# Designing a nanobody against growth inhibitor PemK

Target, PemK from an unclassified Mesorhizobium: MADIPANGSIIRFPYLWAWQRDKGETEGRKSRPVCMVLAIPSGNQTNLILLAISGTPPRSDQTALEIPQLECRRAGIRDWKDAWITVSEFNHDIAEHSFYYDPNTEVLGSFSKGFLAKVAAAFKPFLARPSARISRTD

Starting nanobody, numbered sequentially along its chain: QVQLQESGGGLVQAGGSLRLSCAASGNFISRHSMGWYRQAPGKEREFVAAINVRGYTKYADSVKGRFTISRDNAKNTVYLQMNSLKPEDTAVYYCASLNIGYWGQGTQVTVSS

Predicted complex (target, then binder):
């Protein structure tokens, strides 16, 4: 199971929101589409950086980009009327040892190169913030 | 299309036990991480237990030591053994895949004091 989807791939993942972690939850309440914005090799391990996609507008403490309808179709969420990708927080996992990453899951789609670049630019200031990181590696 | 079918719910007195089952056709359950979730009236759905493709398990703190998740790959079935039940365990229990987004219709568990 060494095949990691390309950057920008959309998969389903049991994403844990920062507000859930702050309440002491550890597992996420359901699977949701996430964008694997980065897959970063480190030794024999692959670090996954996963951004949540939601059909609900962002909370006041979240920064998100609205996803254009054409990008929703590319991402495999074409039935969603409104969608946002949250860039102010992320889940971090290690693909090879994750409890949560499912190597048998399918890729739902991907964003265009242009939209992925907008997501990455908006996300970049948050990557180094410890509070934005929700580690799933325990 | 995969259908997940829960069974084994019911009414039980506090301190009692129930075993929930979740079945699917084919090999869906043997190939995917599976979990149990519950929703009490007026509350949000919450995580209860999960078993991943490697067989490792995780539990909500509120059920650790009382509930056990297991999987029988030959029967394509996942189980939740619930012991030492408390009134606060009363909820509709759902079987779901952790990643794929399939959910069962739910089975009611009611624990009376």
């Amino acid at each position: 199971m060494a095949d990691i989807p390309a950057n920008g791939s959309i998969i389903r993942f049991p994403y844990l929101w920062a507000w859930q972690r702050d309440k002491g939850e550890t597992e996420g309440r359901k699977s949701r589409p996430v964008c694997m914005v980065l897959a970063i090799p480190s030794g024999n391990q692959t670090n996954l950086i996963l951004l949540a996609i939601s059909g609900t507008p962002p909370r006041s403490d979240q920064t998100a980009l609205e996803i254009p309808q054409l990008e929703c179709r590319r991402a495999g969420i074409r039935d969603w009327k409104d969608a946002w990708i949250t860039v102010s927080e992320f889940n971090h996992d290690i693909a090879e040892h994750s409890f949560y990453y499912d190597p048998n899951t399918e890729v739902l789609g991907s964003f265009s190169k242009g939209f992925l670049a907008k997501v990455a630019a908006a996300f970049k200031p948050f990557l180094a913030r410890p509070s934005a990181r929700i580690s799933r590696t325990d | 299309q995969v259908q997940l079918q829960e069974s084994g719910g019911g009414l039980v007195q506090a301190g009692g036990s129930l075993r929930l089952s979740c079945a699917a056709s084919g090999n869906f359950i043997s190939r995917h991480s599976m979990g149990w979730y519950r929703q009490a009236p007026g509350k949000e759905r919450e995580f209860v237990a999960a078993i991943n493709v490697r067989g490792y398990t995780k539990y909500a703190d509120s059920v650790k030591g009382r509930f056990t998740i297991s999987r029988d790959n030959a029967k394509n079935t996942v189980y939740l053994q619930m012991n030492s039940l408390k009134p606060e365990d009363t909820a509709v229990y759902y079987c779901a895949s952790l990643n794929i987004g399939y959910w069962g219709q739910g089975t009611q568990v009611t624990v009376s004091s």

All structures and binding outcomes here are computed predictions, untested by experiment.

## Trial 1: I51L

Problem: What happens when I51 in the binder's CDR2 becomes its isomer, leucine?

Solution: The edit is predicted to be neutral. Either side chain only grazes target F99. New hydrogen bonds elsewhere, to target A95 and S31, bring no clear advantage, so I51 stays.

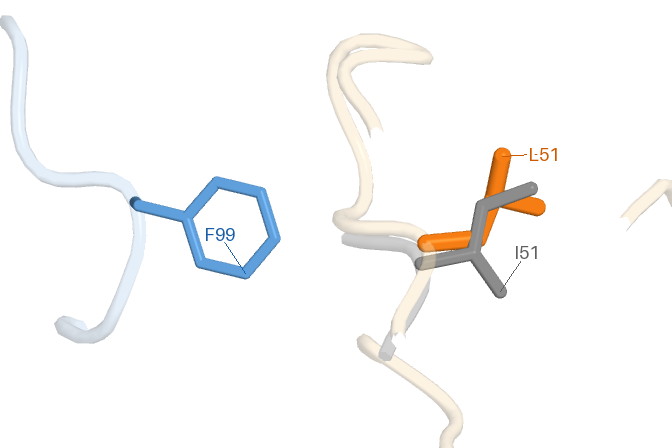
I51L beside target F99, with the old side chain gray, the new one orange and target residues blue. Here and below, any dashes link polar atoms that lie close in one sampled model; only those that persist from model to model count as bonds in the text.

## Trial 2: G101I

Problem: How does a branched isoleucine fare in place of G101 in CDR3?

Solution: It comes out behind in the prediction and is dropped. The glycine lightly touches target R12 and S31, whereas the variant cannot be placed reliably. This position may need glycine's small size or flexibility.

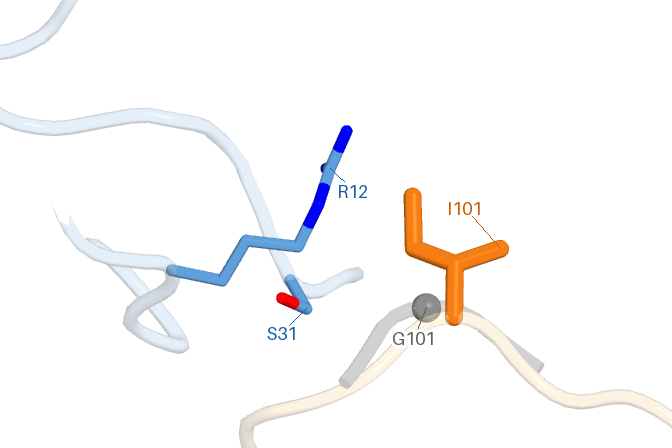
G101I with target R12 and S31.

## Trial 3: T57L

Problem: Does exchanging polar T57 in CDR2 for leucine matter?

Solution: The edit is predicted to be tolerated, without gain, so T57 remains. Both residues just brush target F99, suggesting that extra hydrophobic surface finds little use here.

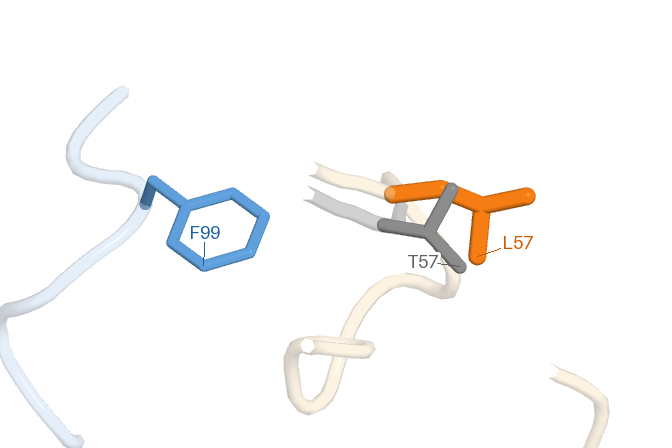
T57L with target F99.

## Trial 4: K58L

Problem: What follows when leucine replaces the charged K58 in CDR2?

Solution: Affinity is expected to fall sharply, and K58 stays. The lysine rests against target F99 and Y100, while leucine yields no dependable binding arrangement. Lysine's reach, its charged tip or both may matter.

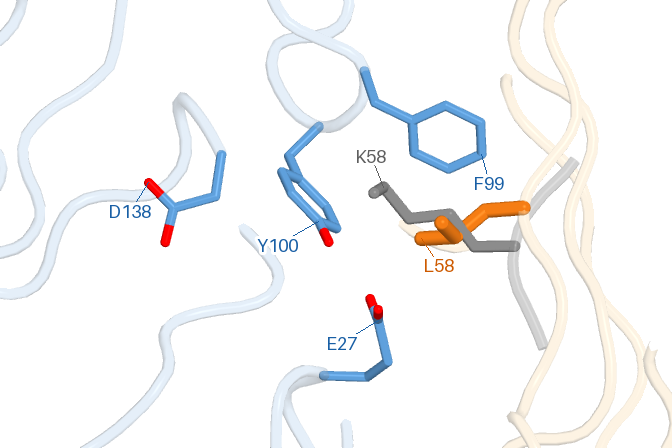
K58L with target E27, F99 and Y100.

## Trial 5: N52Q

Problem: Glutamine keeps the amide of CDR2's N52 but adds a carbon. What is the effect?

Solution: The edit is predicted to be damaging and is set aside. N52 lies against target F99, and with glutamine the modelled complex becomes uncertain. The longer side chain may put its amide out of position.

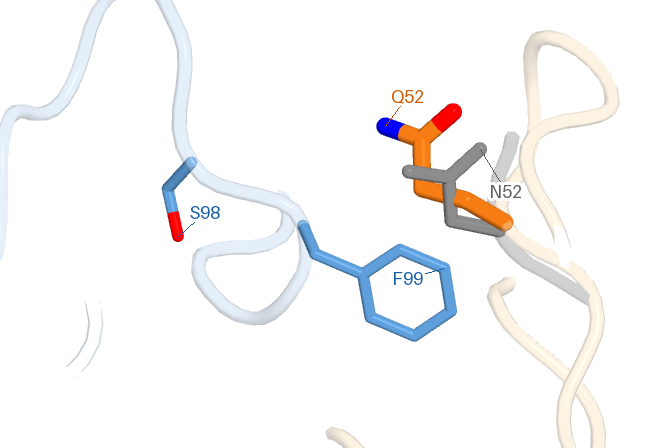
N52Q overlaid on the earlier design's pose, with target S98 and F99.

## Trial 6: N52S

Problem: What if binder N52 instead becomes the smaller serine?

Solution: This variant comes out far behind in the prediction, again without a reliable placement. Serine may be too short to preserve the contact with target F99. Together, the two trials suggest a specific fit for N52, which is retained.

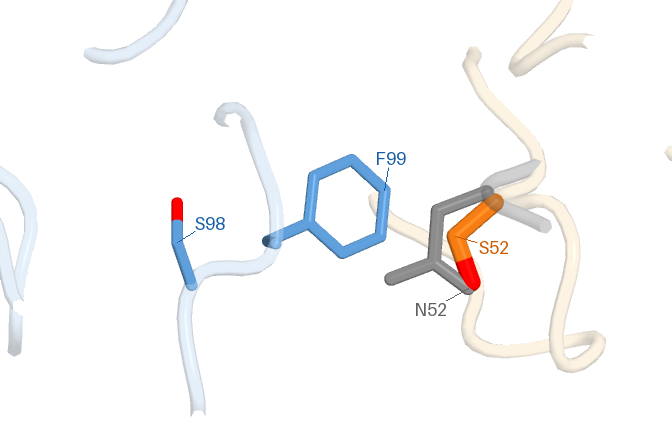
N52S overlaid on the earlier design's pose, with target S98 and F99.

## Trial 7: G101H

Problem: How does a polar ring, histidine, do at binder G101?

Solution: It is expected to reduce affinity, so G101 stays. Light contact with target R12 and S31 gives way to an uncertain complex. Isoleucine does the same, which points to size or backbone freedom more than polarity.

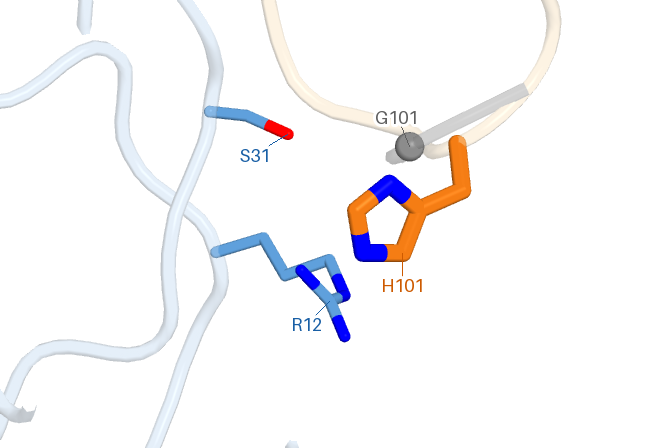
G101H with target R12 and S31.

## Trial 8: I100L

Problem: Leucine shifts the branch point of I100 in CDR3. Does that make a difference?

Solution: The edit is predicted to be beneficial and gives the best design so far. Leucine keeps faint contacts with target R12 and S31 and loses one with T105, while the backbone of binder G101 gains a hydrogen bond to target S31. The loop may settle better, though that bond also appears with the neutral I51L and cannot fully explain the gain.

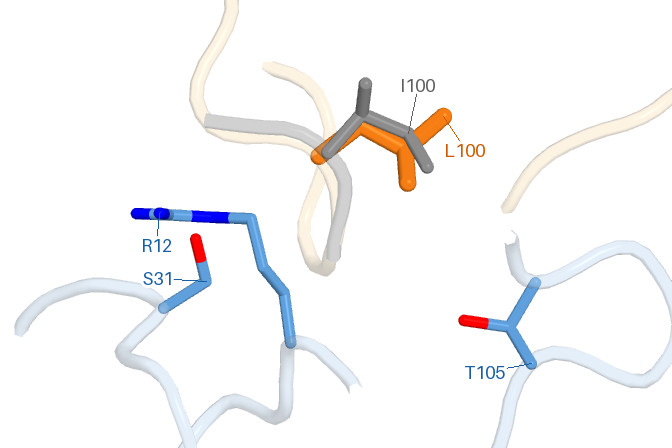
I100L with target R12, S31 and T105.

## Trial 9: Y56F

Problem: With I100L in place, what comes of removing the hydroxyl from CDR2's Y56?

Solution: Phenylalanine comes out level in the prediction, and Y56 is kept. Both rings lean on target F99, so the hydroxyl seems dispensable.

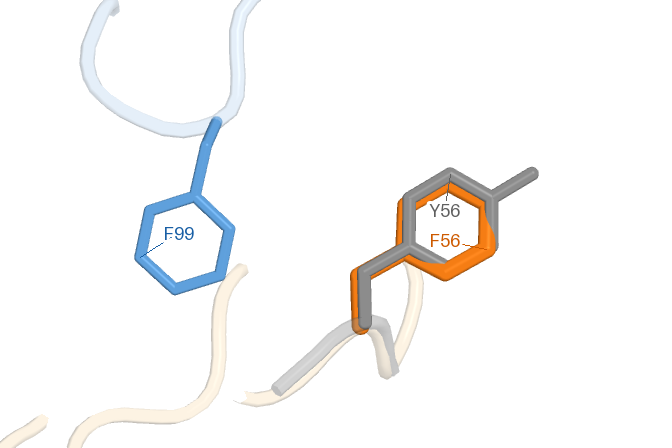
Y56F with target F99.

## Trial 10: N99S

Problem: What happens when N99 in CDR3 shrinks to serine?

Solution: The edit is predicted to be highly advantageous and joins I100L in the best design so far. Like asparagine, serine hydrogen-bonds through its backbone to target S31 and also bonds to the backbone of target Y100, but it no longer presses on D102. Binder H32 now packs against target D102, and binder R31 against target N104, so the smaller residue may let CDR1 sit closer.

The gain comes despite apparent costs. Binder R54 and G101 lose hydrogen bonds to target S98 and S31, binder K58 loses packing with target Y100, and binder E44 nears the like-charged target E25.

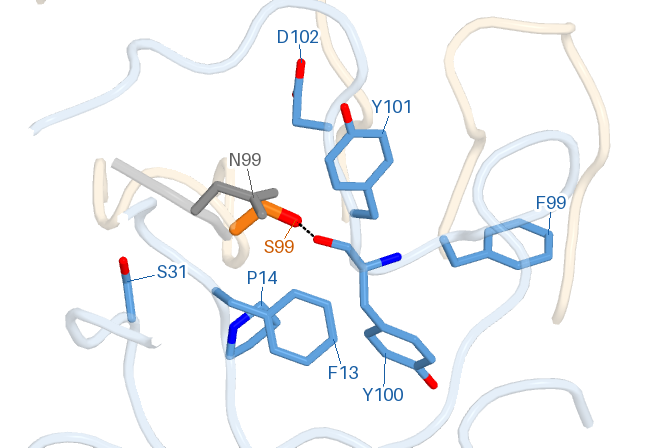
N99S with target P14, S31, Y100 and D102.

## Trial 11: L100M

Problem: How does flexible methionine compare with binder L100?

Solution: It is predicted to be strongly deleterious, so L100 stays. Both side chains sit against target T105, and the contacts do not explain the difference.

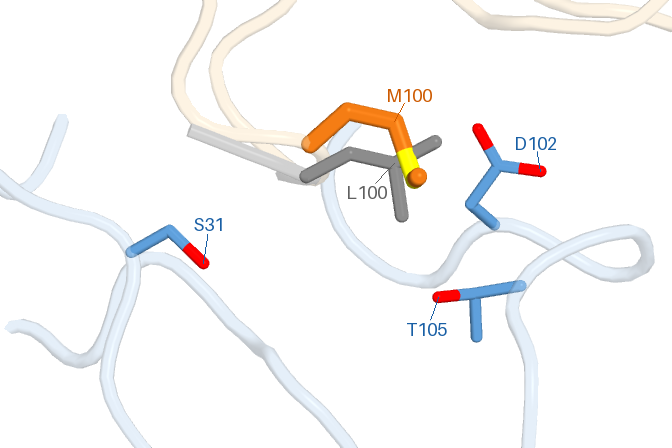
L100M with target S31, D102 and T105.

## Trial 12: R54D

Problem: What results from reversing the charge of CDR2's R54 with aspartate?

Solution: The edit is expected to enhance affinity and enters the best design so far. Arginine contacts target E96 and hydrogen-bonds to its backbone, whereas aspartate packs with and bonds to target H97. A short carboxylate plausibly suits that histidine, outweighing the loss of binder N52's bond to the backbone of target S98.

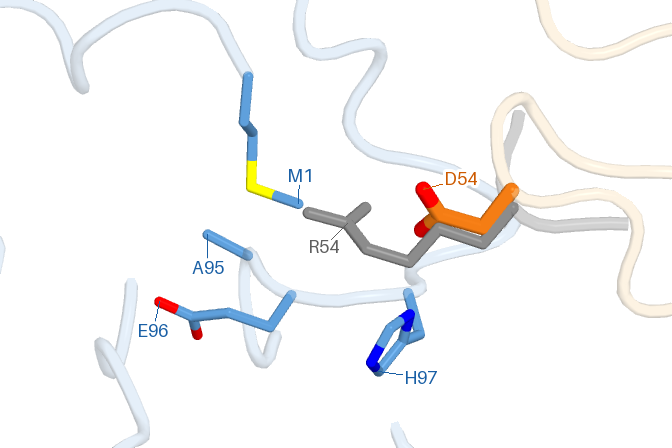
R54D with target E96 and H97.

## Trial 13: L100E

Problem: What if binder L100 becomes a negatively charged glutamate?

Solution: The edit is predicted to be neutral and is not adopted. Glutamate keeps the packing with target T105 and adds a hydrogen bond to it, but approaches the negative target D102. Binder N52 and Y56 gain contacts, while binder S99 loses its bond to target Y100. These effects may cancel.

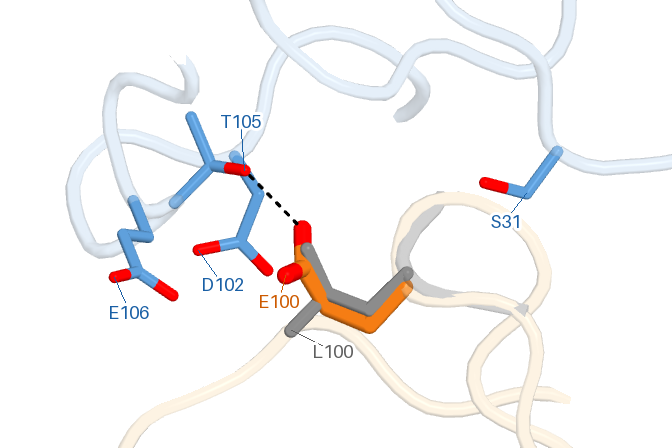
L100E with target D102 and T105.

## Trial 14: D54L

Problem: How does leucine, similarly branched but nonpolar, fare in place of binder D54?

Solution: The prediction puts it behind, and D54 remains. The hydrogen bond and packing with target H97 dwindle to glancing contact with E96 and H97, supporting the idea that this spot favors a polar partner.

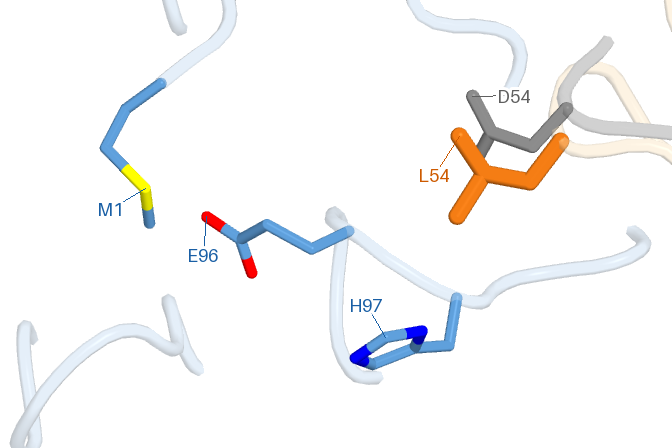
D54L with target E96 and H97.

## Trial 15: S99L

Problem: What does enlarging binder S99 to leucine do?

Solution: It is expected to reduce affinity greatly, so S99 stays. Leucine keeps the backbone bond to target S31 and meets R12, F13 and D102, but gives up packing with P14 and the bond to Y100. Binder R31 also loses its hold on target N104, and binder H32 its packing with target D102. Bulk here probably displaces CDR1, consistent with serine's advantage over asparagine.

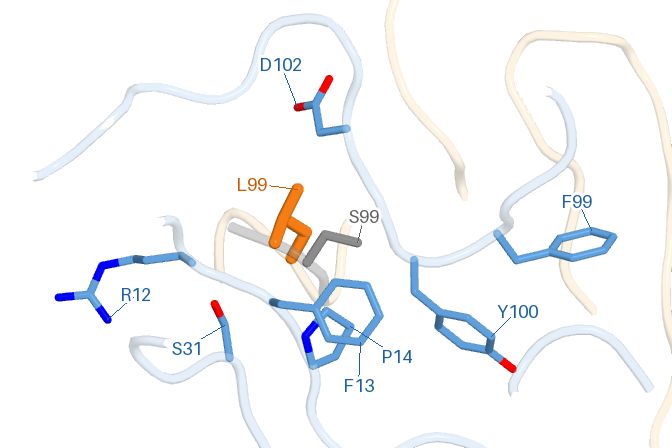
S99L with target R12, F13, P14, S31, Y100 and D102.

## Trial 16: V53Y

Problem: What is the effect of an aromatic tyrosine at CDR2's V53?

Solution: The edit is predicted to be severely damaging and is discarded. Both residues rest on target P103, and binder N52 and Y56 even gain contacts with target S98 and F99. The contacts leave this result unexplained.

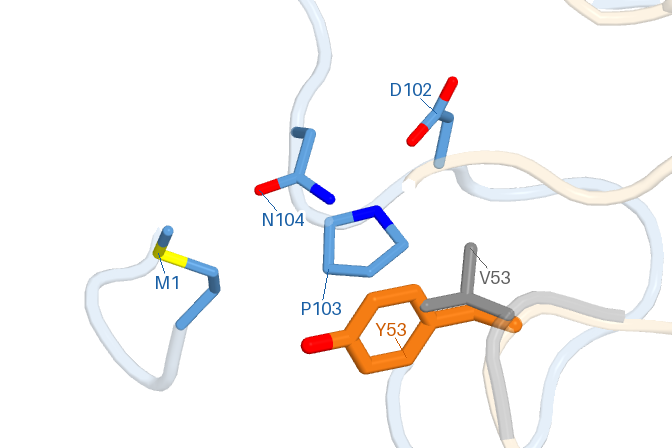
V53Y with target D102, P103 and N104.

## Trial 17: K58S

Problem: How does a small polar serine do in place of binder K58?

Solution: It comes out far behind in the prediction, and K58 is retained. In the best design so far, lysine forms a salt bridge with target E27, lies along F99 and hydrogen-bonds to Y100. The serine variant has no trustworthy placement. As with leucine, the missing length and charge are likely causes.

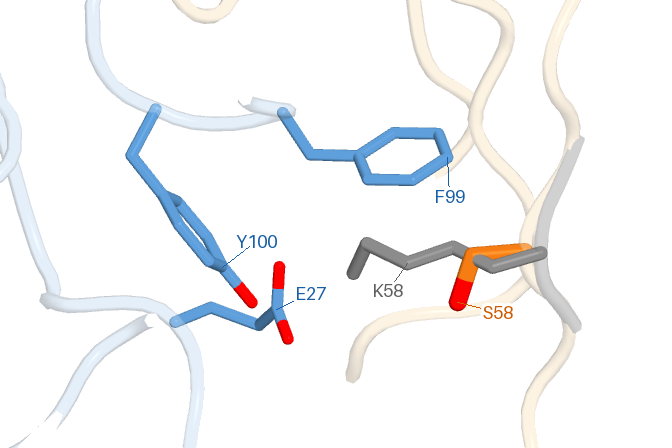
K58S overlaid on the earlier design's pose, with target E27, F99 and Y100.

## What PemK wants from a binder

The overall best design carries I100L, N99S and R54D, and comes out far ahead of the start in the prediction, with a confidently modelled interface.

Its sequence: QVQLQESGGGLVQAGGSLRLSCAASGNFISRHSMGWYRQAPGKEREFVAAINVDGYTKYADSVKGRFTISRDNAKNTVYLQMNSLKPEDTAVYYCASLSLGYWGQGTQVTVSS

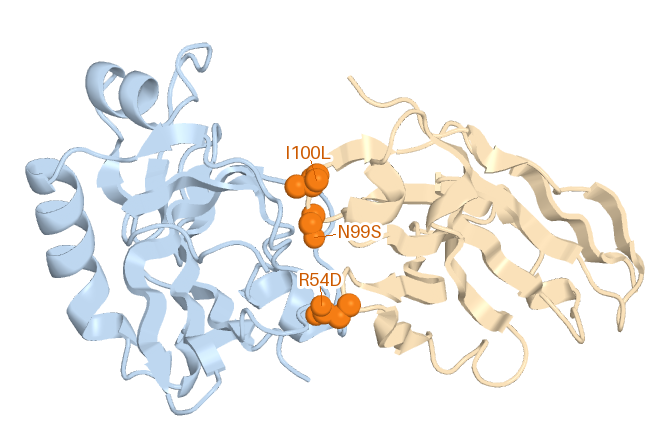
The final complex, with the target pale blue, the binder pale orange and side chains that differ from the start as orange spheres.

In CDR2, the predictions favor a long, positive K58 reaching target E27, F99 and Y100, and the short amide of N52 against target F99. They also favor a compact V53 on target P103 and a hydrogen-bonding D54 beside target H97.

In CDR3, they favor a small, polar S99, which appears to leave room for CDR1's R31 and H32 to engage target N104 and D102. Binder position 100 accepts leucine or glutamate against target T105, and position 101 does best as glycine.

The conservative binder edits I51L and Y56F, along with T57L, make little predicted difference. The predictions argue against replacing binder K58 or N52, adding bulk at 53, 99 or 101, and placing leucine at 54 or methionine at 100.